Designing an antibody Fv against MJ0206

A surface that mixes acidic, basic and small polar side chains poses a chemical problem: a binder must pay for the water it displaces, through matched charges, hydrogen bonds or close packing. The site studied here, on the uncharacterized protein MJ0206 from Methanocaldococcus jannaschii, was such a surface. Nothing below was measured; every structure and every effect on binding was predicted.

Target sequence: MEFIIKAKGHKNVSATHKTTLEITKEDYLTPTGHCIIGIDADKSMTDFSEEFKEKLRNAKKIIVEIEVEGIKDTIIGEGHKDLILNHPTDMVIRKSNYICPRTLMINANKSAKDINREIVKKLKEGKELIFKIIV

Starting design: VH: QVQLVQSGAEVKKPGASVKVSCKGSGYNFDDYNIHWVRQAPGQRLEWIGEIFPHDGDPKYNQKFKGRVTLTVDISASTAYMELSSLRSEDTAVYYCARPFYPDWEDDEDIWGQGTLVTVSS VL: DVVMTQSPLSLPVTPGEPASISCRSSQSLLDRKGISLLNWYLQKPGQSPQLLIYGGSNRYSGVPDRFSGSGSGTDFTLKISRVEAEDVGVYYCMQMNYLPFTFGQGTKVEIK

The two are predicted to dock like this:
Amino acid sequence: MEFIIKAKGHKNVSATHKTTLEITKEDYLTPTGHCIIGIDADKSMTDFSEEFKEKLRNAKKIIVEIEVEGIKDTIIGEGHKDLILNHPTDMVIRKSNYICPRTLMINANKSAKDINREIVKKLKEGKELIFKIIV
Amino acid sequence: QVQLVQSGAEVKKPGASVKVSCKGSGYNFDDYNIHWVRQAPGQRLEWIGEIFPHDGDPKYNQKFKGRVTLTVDISASTAYMELSSLRSEDTAVYYCARPFYPDWEDDEDIWGQGTLVTVSS
Amino acid sequence: DVVMTQSPLSLPVTPGEPASISCRSSQSLLDRKGISLLNWYLQKPGQSPQLLIYGGSNRYSGVPDRFSGSGSGTDFTLKISRVEAEDVGVYYCMQMNYLPFTFGQGTKVEIK
Repeated sequence: MEFIIKAKGHKNVSATHKTTLEITKEDYLTPTGHCIIGIDADKSMTDFSEEFKEKLRNAKKIIVEIEVEGIKDTIIGEGHKDLILNHPTDMVIRKSNYICPRTLMINANKSAKDINREIVKKLKEGKELIFKIIV
Repeated sequence: QVQLVQSGAEVKKPGASVKVSCKGSGYNFDDYNIHWVRQAPGQRLEWIGEIFPHDGDPKYNQKFKGRVTLTVDISASTAYMELSSLRSEDTAVYYCARPFYPDWEDDEDIWGQGTLVTVSS
Repeated sequence: DVVMTQSPLSLPVTPGEPASISCRSSQSLLDRKGISLLNWYLQKPGQSPQLLIYGGSNRYSGVPDRFSGSGSGTDFTLKISRVEAEDVGVYYCMQMNYLPFTFGQGTKVEIK
């Protein structure tokens, strides 16, 4: 089962955060937003069906595929029964096991720091990001 | 212990270049941005730029465009700031810093000791 | 560039008395989460800057509770409830909302 979100880069994307990665529906990014790789997302977790939320909560493995202009990167992590999955604007991939309303998945193998730096260069140019969640 | 240790004071003539080093220890050097800040005598602090050691990606204050180059040597845990075409108004103490970010667990605000660069004829 | 304006620029104080320093920005310093991207530093004579307050109002680890920050958006205040001799130096505000990051002019605090 998969869910696709389109977002945009921004000149202030740095992708330097060592434990998290984020996309947001908001249109604002400061130079210290080290985890945010995409803004102006067309969907949020409020757009997940109840079936999709339940699959995420029960998932031993969640896959996120990031694509910018044909260059792909893959993030693997876990669901959890306590995932809230209803934040109206933000979703966060965490290397830790911390859960809050913004948390999409935990125990991820990559954070913003770890994604392909050619993708980051294109995001700094404002290019379109495709964020695909597979469970 | 987390530390940033800078190279020693330099005296330069106008038109020369200077390269200041900043060696980090006590932490994983490629995980944190290094910022460069200067302070001319009696003046406010001025941000020069920053570099992310992981990919060597710099950002510059446009005031220094074309004159400053930020680089890193990850294997030596060292960042460098090179300033070219020196002028007398470039006389300042130059700092490297690893600023505190509250969203980063166990982060610390760390500054180097400063490097005096004097530009005189 | 965002202009950071401090007042006063010179602040002689009697030991044990309060001190208050104002910092104003030419643009709002709020992120989407309502957090001000404004720091306060103390530079003691002959030393590197040291962080006192981050996010407008949060004391950095190890900073005495006589230091407090307040304000948001464009107007910020650093207060020292009872000035001690070790508090002398130049205080700077710094914004991190917009590149280039910019500092105030500094406020020199000294014992009179």

Binder residues carry HC (heavy chain) or LC (light chain), unprefixed residues belong to the target, and numbering is sequential along each chain. Each variant was made from the template, the best design up to that point.

1. HC H54L + LC R32L replaced a histidine that lay against Lys113 and hydrogen-bonded to its backbone, and an arginine that formed salt bridges with Glu22 and Glu26. What the pair produced was much weaker predicted binding. HC Leu54 hardly reached Lys113, while LC Leu32 packed around Tyr28 and Ile36 without salt bridges. Leucine probably offered too little for the polar contacts lost, though neither mutation was isolated.

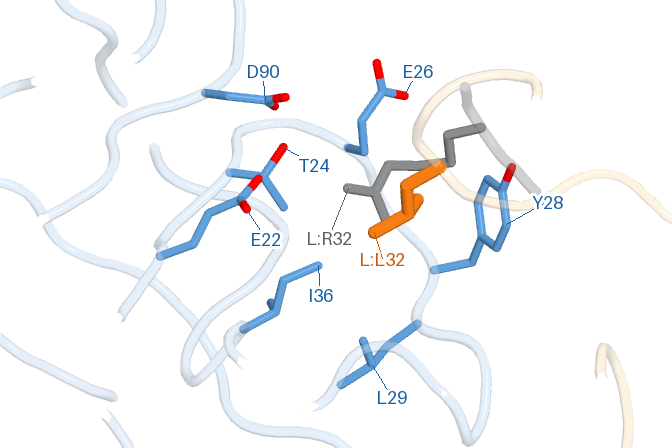
LC R32L is shown near Glu22, Glu26, Tyr28 and Ile36, with the old side chain gray, the new one orange and target residues blue. Each close-up shows one of several predicted models, with close polar atoms joined by dashes; the text counts only contacts that most of the models share.

2. HC D31Q + HC H54Q changed two partners of Lys113, the salt-bridging aspartate and the same histidine. The outcome was a predicted loss of binding. HC Gln31 hydrogen-bonded to Lys113, HC Gln54 only grazed it, and HC Asp30 lost its salt bridge. This lysine seemed to prefer negative charge and a ring to neutral amides.

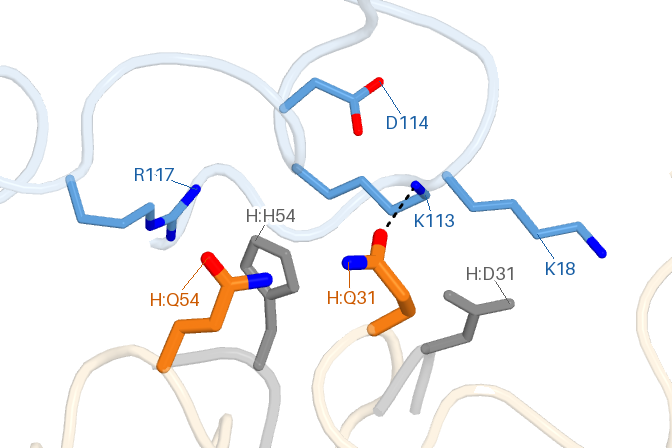
HC D31Q + HC H54Q are shown with Lys18, Lys113 and Arg117.

3. HC D55E + LC M96T lengthened the acid paired with Arg117 and shortened a side chain resting on Thr32. In this variant, the binder's modelled hold was weaker. HC Glu55 kept the salt bridge, but LC Thr96 made little contact, and HC Asp30 and HC His54 lost their interactions with Lys113. Those losses may explain the decline.

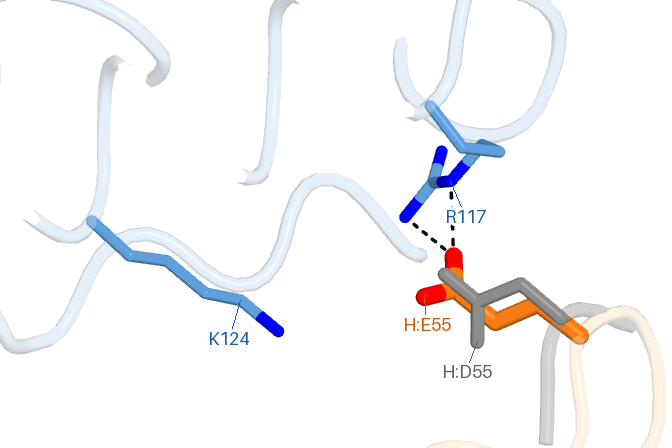
HC D55E is shown with Arg117 and Lys124.

4. LC K33Y + LC L37D replaced a lysine paired with Asp90 and a leucine lying against Thr30. The predicted affinity roughly equalled that of the template, which was retained. LC Tyr33 hydrogen-bonded to Asp90 and, through its backbone, to Tyr28, while LC Asp37 hydrogen-bonded to Thr32. The new bonds apparently balanced the contacts surrendered.

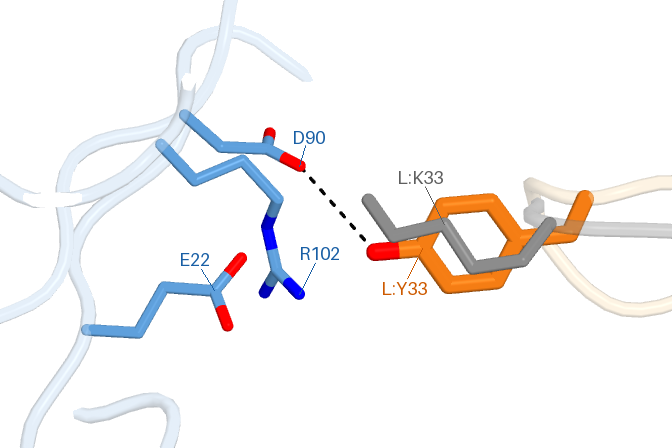
LC K33Y is shown with Glu22, Asp90 and Arg102.

5. HC D57Y + LC M96L altered the acid paired with Lys124 and the methionine on Thr32. Once they were introduced, the binder was predicted to be neither appreciably tighter nor weaker, and the template stayed. HC Tyr57 packed against Lys124, and LC Leu96 against Thr32. Packing on the lysine may have substituted for charge pairing.

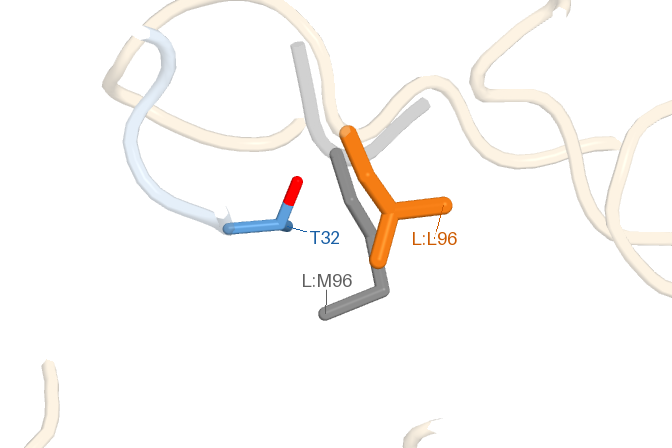
LC M96L is shown with Thr32.

6. HC W104E + LC M96G removed a tryptophan spanning Thr16, His17, Lys18 and His34, along with the methionine on Thr32. What this produced was weaker computed binding. HC Glu104 formed a salt bridge with Lys18 but no longer covered Thr16 or His34, and LC Gly96 scarcely met Thr32. The added charge probably could not repay the lost packing.

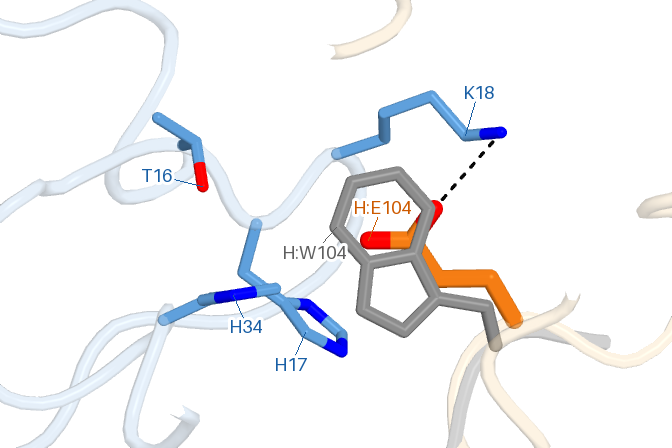
HC W104E is shown with Thr16, His17, Lys18 and His34.

7. HC D31W + LC F101I exchanged an acid paired with Lys113 and a ring resting on Pro31. The outcome was a large predicted loss of binding. The complex could not be modelled reliably, so no contacts were available to explain it.

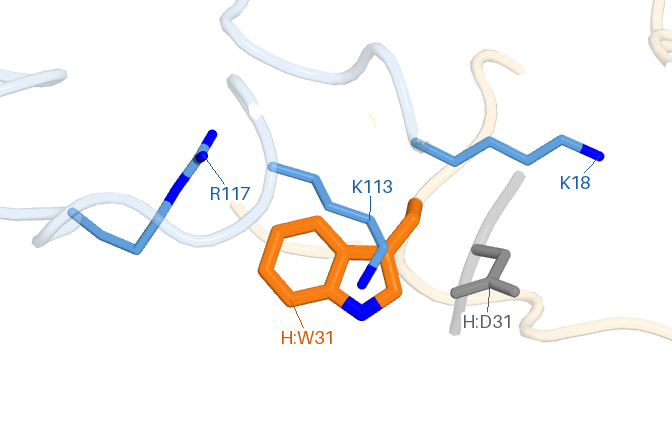
HC D31W is shown with Lys18, Lys113 and Arg117.

8. LC R32H + LC L99Y replaced the arginine bridging Glu22 and Glu26 and a leucine on Pro31. In this variant, the predicted hold was stronger, and it became the template. LC His32 packed against Tyr28 and Ile36, its backbone hydrogen-bonding to Tyr28, while LC Tyr99 reached Asn12 as well as Pro31. The arginine's salt bridges thus appeared dispensable, and either new ring could have supplied the gain.

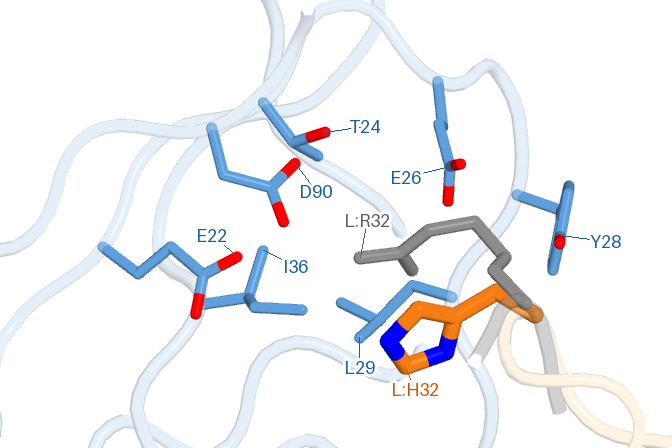
LC R32H is shown with Glu22, Glu26, Tyr28 and Ile36.

9. HC D55I + LC K33Q neutralized the partners of Arg117 and Asp90; the LC lysine had also sat near the like-charged Arg102. The computed affinity trailed the template's by far. HC Ile55 still packed against Arg117 and the LC Gln33 backbone bonded to Tyr28, but their salt bridges were gone, as was that of HC Asp30. Lost charge pairing was the likely cost.

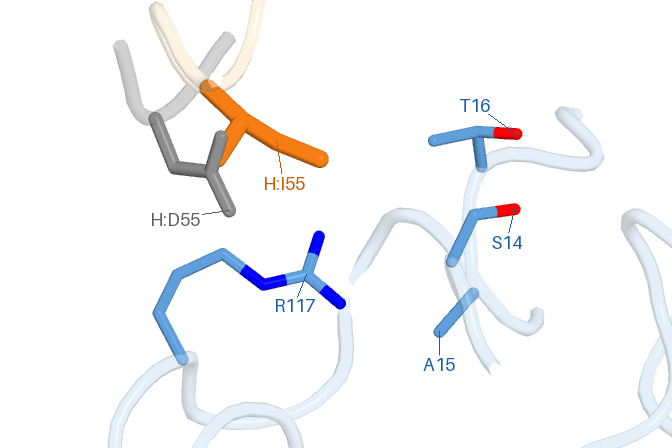
HC D55I is shown with Ser14, Thr16 and Arg117.

10. HC H54F + LC L37D changed the histidine on Lys113 and a leucine that now rested on Thr32. Once they were introduced, the binder became tighter in prediction, and both were carried forward. HC Phe54 gave up the hydrogen bond but lay against Lys113 and Arg117, whose long carbon stems can suit a flat ring. LC Asp37 added a hydrogen bond to Thr32, so either mutation may have helped.

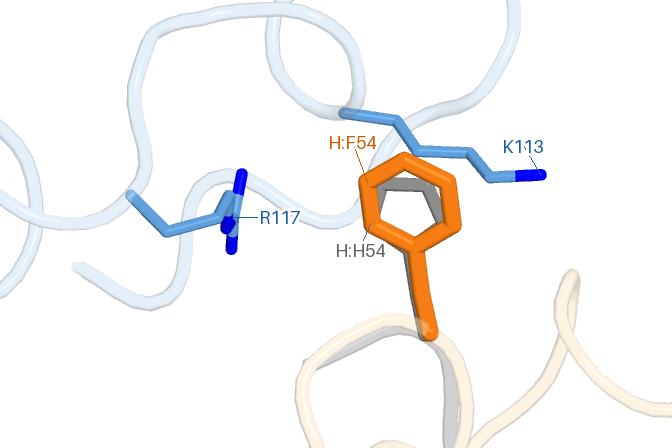
HC H54F is shown with Lys113 and Arg117.

11. HC D31E + LC H32N lengthened an acid paired with Lys113 and removed the ring on Ile36. What they produced was probably weaker binding in the model. HC Glu31 bridged Lys18 and Lys113, and LC Asn32 bonded to Glu26 and Tyr28. Packing on Ile36 was lost, as was that of LC Tyr99 on Asn12, perhaps outweighing the polar gains.

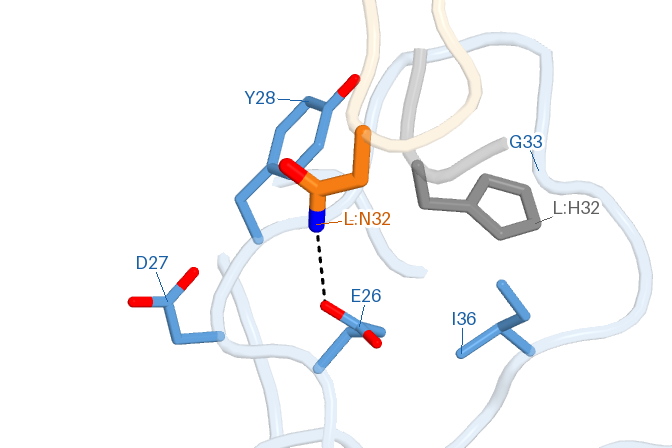
LC H32N is shown with Glu26, Tyr28 and Ile36.

12. HC Y101L + LC N97I replaced a tyrosine against His34 and an asparagine that skimmed Thr30 and Pro31. The outcome was a loss of predicted binding. HC Leu101 still met His34 and LC Ile97 packed against Thr30, but LC Asp37 lost its hydrogen bond to Thr32 while LC Asp31 gained one. These contacts did not clearly explain the result.

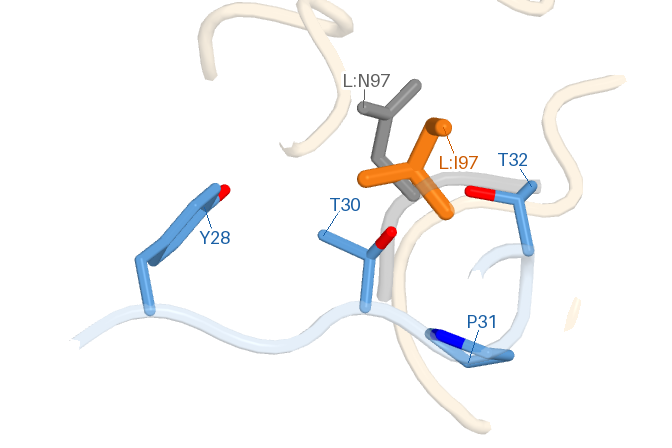
LC N97I is shown with Thr30, Pro31 and Thr32.

13. HC F52S + LC D37N removed a ring lying on Thr16 and Lys113 and neutralized the acid bonded to Thr32. In this variant, the modelled hold was far weaker. HC Ser52 and LC Asn37 made only glancing contact, and HC Asp30 lost its bridge to Lys113. Loosening the grip of both chains at once was the likely cause.

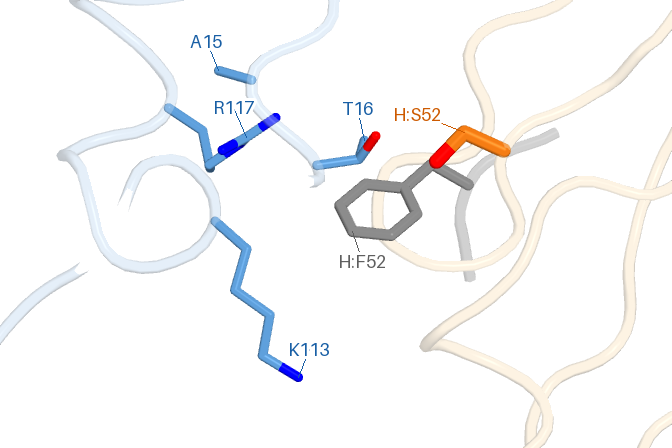
HC F52S is shown with Thr16, Lys113 and Arg117.

14. HC D30E + HC F54W enlarged an acid paired with Lys113 and the ring on Lys113 and Arg117. The expected affinity trailed that of the template. HC Trp54 kept the packing and hydrogen-bonded to the Lys113 backbone, but HC Glu30 lost the salt bridge. The larger side chains may have fitted less well around this lysine.

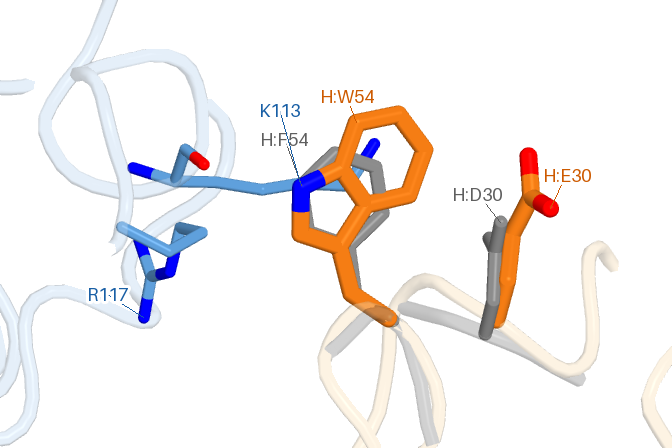
HC D30E + HC F54W are shown with Lys113 and Arg117.

15. HC D31Q + HC F52H changed another acid paired with Lys113 and the ring on Thr16 and Lys113. Once they were introduced, the binder was predicted to be much weaker. HC His52 retained only Thr16, HC Gln31 made marginal contact, and the HC Asp30 bridge broke. Disengagement from Lys113 plausibly accounted for the drop.

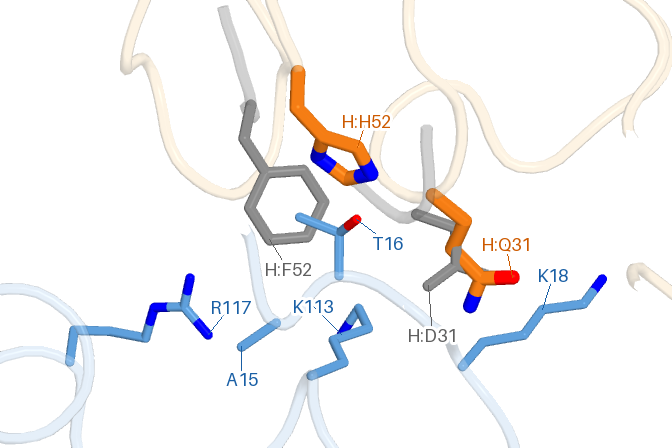
HC D31Q + HC F52H are shown with Thr16, Lys18 and Lys113.

16. HC W104E + LC Y99L replaced the tryptophan over Thr16, His17 and His34 and the tyrosine on Asn12 and Pro31. What this produced was weaker predicted binding. HC Glu104 kept the histidines and bridged Lys18 but left Thr16, while LC Leu99 reached only Pro31. As in variant 6, a salt bridge seemed a poor exchange for broad packing.

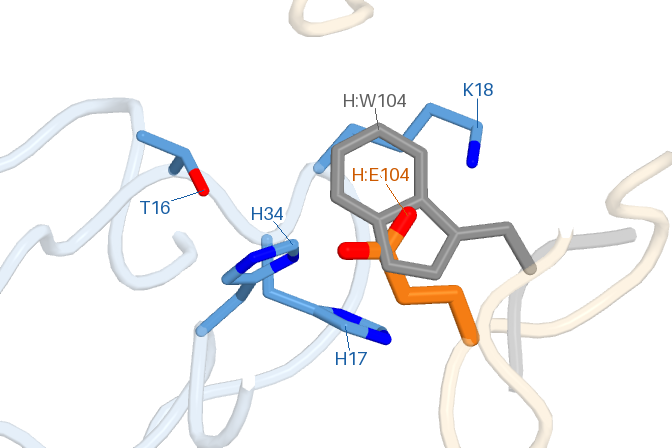
HC W104E is shown with Thr16, His17, Lys18 and His34.

17. HC F52L + LC D31K altered the ring on Thr16 and Lys113 and an aspartate against Thr30. The outcome was a computed loss of binding. HC Leu52 packed only against Thr16, HC Phe54 left Arg117, and the LC Lys31 backbone bonded to Tyr28. Like serine and histidine, leucine apparently could not span Thr16 and Lys113, although the charge reversal may also have mattered.

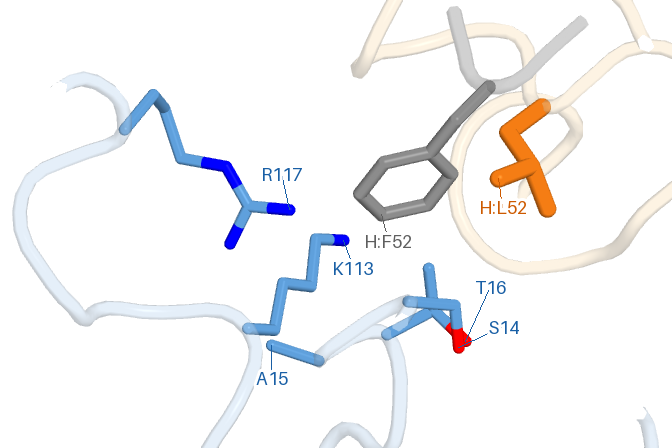
HC F52L is shown with Thr16, Lys113 and Arg117.

18. HC N33F + LC K33Y replaced an asparagine that only brushed Thr16 and the lysine paired with Asp90 near Arg102. In this variant, the predicted hold was stronger, and both mutations were kept. HC Phe33 packed against Thr16 and His34, while LC Tyr33 hydrogen-bonded to Glu22 and lay against Arg102. Better filling and relief of repulsion were plausible reasons. LC K33Y had brought no net gain in variant 4, but its partner and template differed there, so the credit could not be divided.

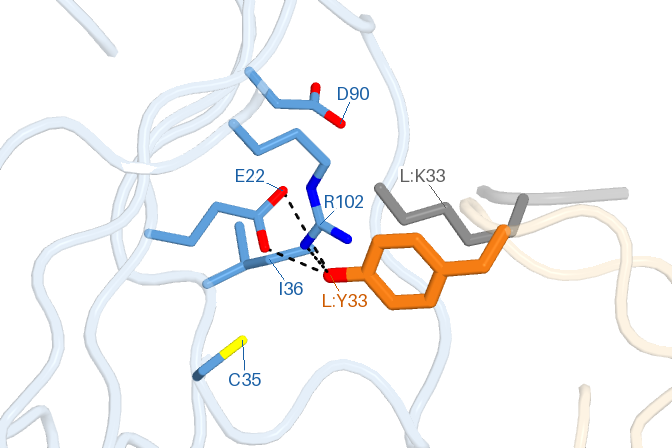
LC K33Y is shown with Glu22, Asp90 and Arg102.

Variant 18 was the best design overall, carrying HC N33F + HC H54F + LC R32H + LC K33Y + LC L37D + LC L99Y. It was predicted to bind far better than the starting design, and its interface was modelled with confidence.

Final design: VH: QVQLVQSGAEVKKPGASVKVSCKGSGYNFDDYFIHWVRQAPGQRLEWIGEIFPFDGDPKYNQKFKGRVTLTVDISASTAYMELSSLRSEDTAVYYCARPFYPDWEDDEDIWGQGTLVTVSS VL: DVVMTQSPLSLPVTPGEPASISCRSSQSLLDHYGISDLNWYLQKPGQSPQLLIYGGSNRYSGVPDRFSGSGSGTDFTLKISRVEAEDVGVYYCMQMNYYPFTFGQGTKVEIK

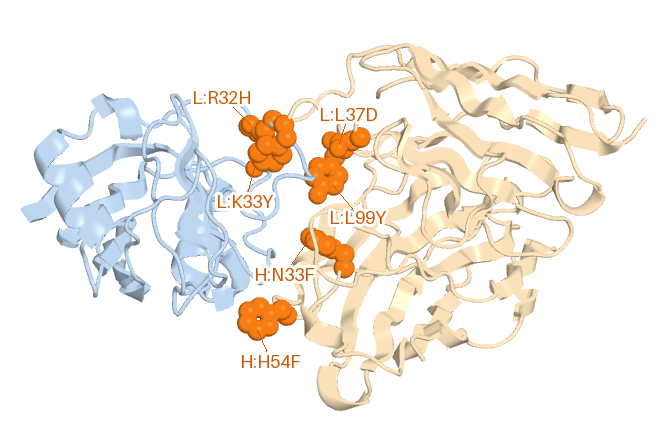
The whole final complex is shown with the target pale blue, the binder pale orange and the side chains that differ from the start as orange spheres.

For this target, the predictions favored short acids and aromatic rings together on the basic patch: HC Asp30 and HC Asp31 at Lys113, HC Asp55 at Arg117, and HC Phe52 and HC Phe54 packed alongside. HC Asp57 at Lys124 appeared more replaceable. Over Thr16, His17 and His34, they favored the aromatic cover of HC Phe33, HC Tyr101 and HC Trp104. On the light chain they favored rings too, with LC His32 at Tyr28 and Ile36, LC Tyr33 at Glu22 and Arg102, and LC Tyr99 and LC Phe101 at Pro31, joined by a hydrogen-bond acceptor, LC Asp37, at Thr32.

Because mutations came in pairs, each single-position preference remained an inference. Within that limit, the predictions argued against neutralizing or lengthening the acids facing Lys113 and Arg117, and against trading interface rings for smaller aliphatic or polar side chains, even when a new salt bridge was on offer.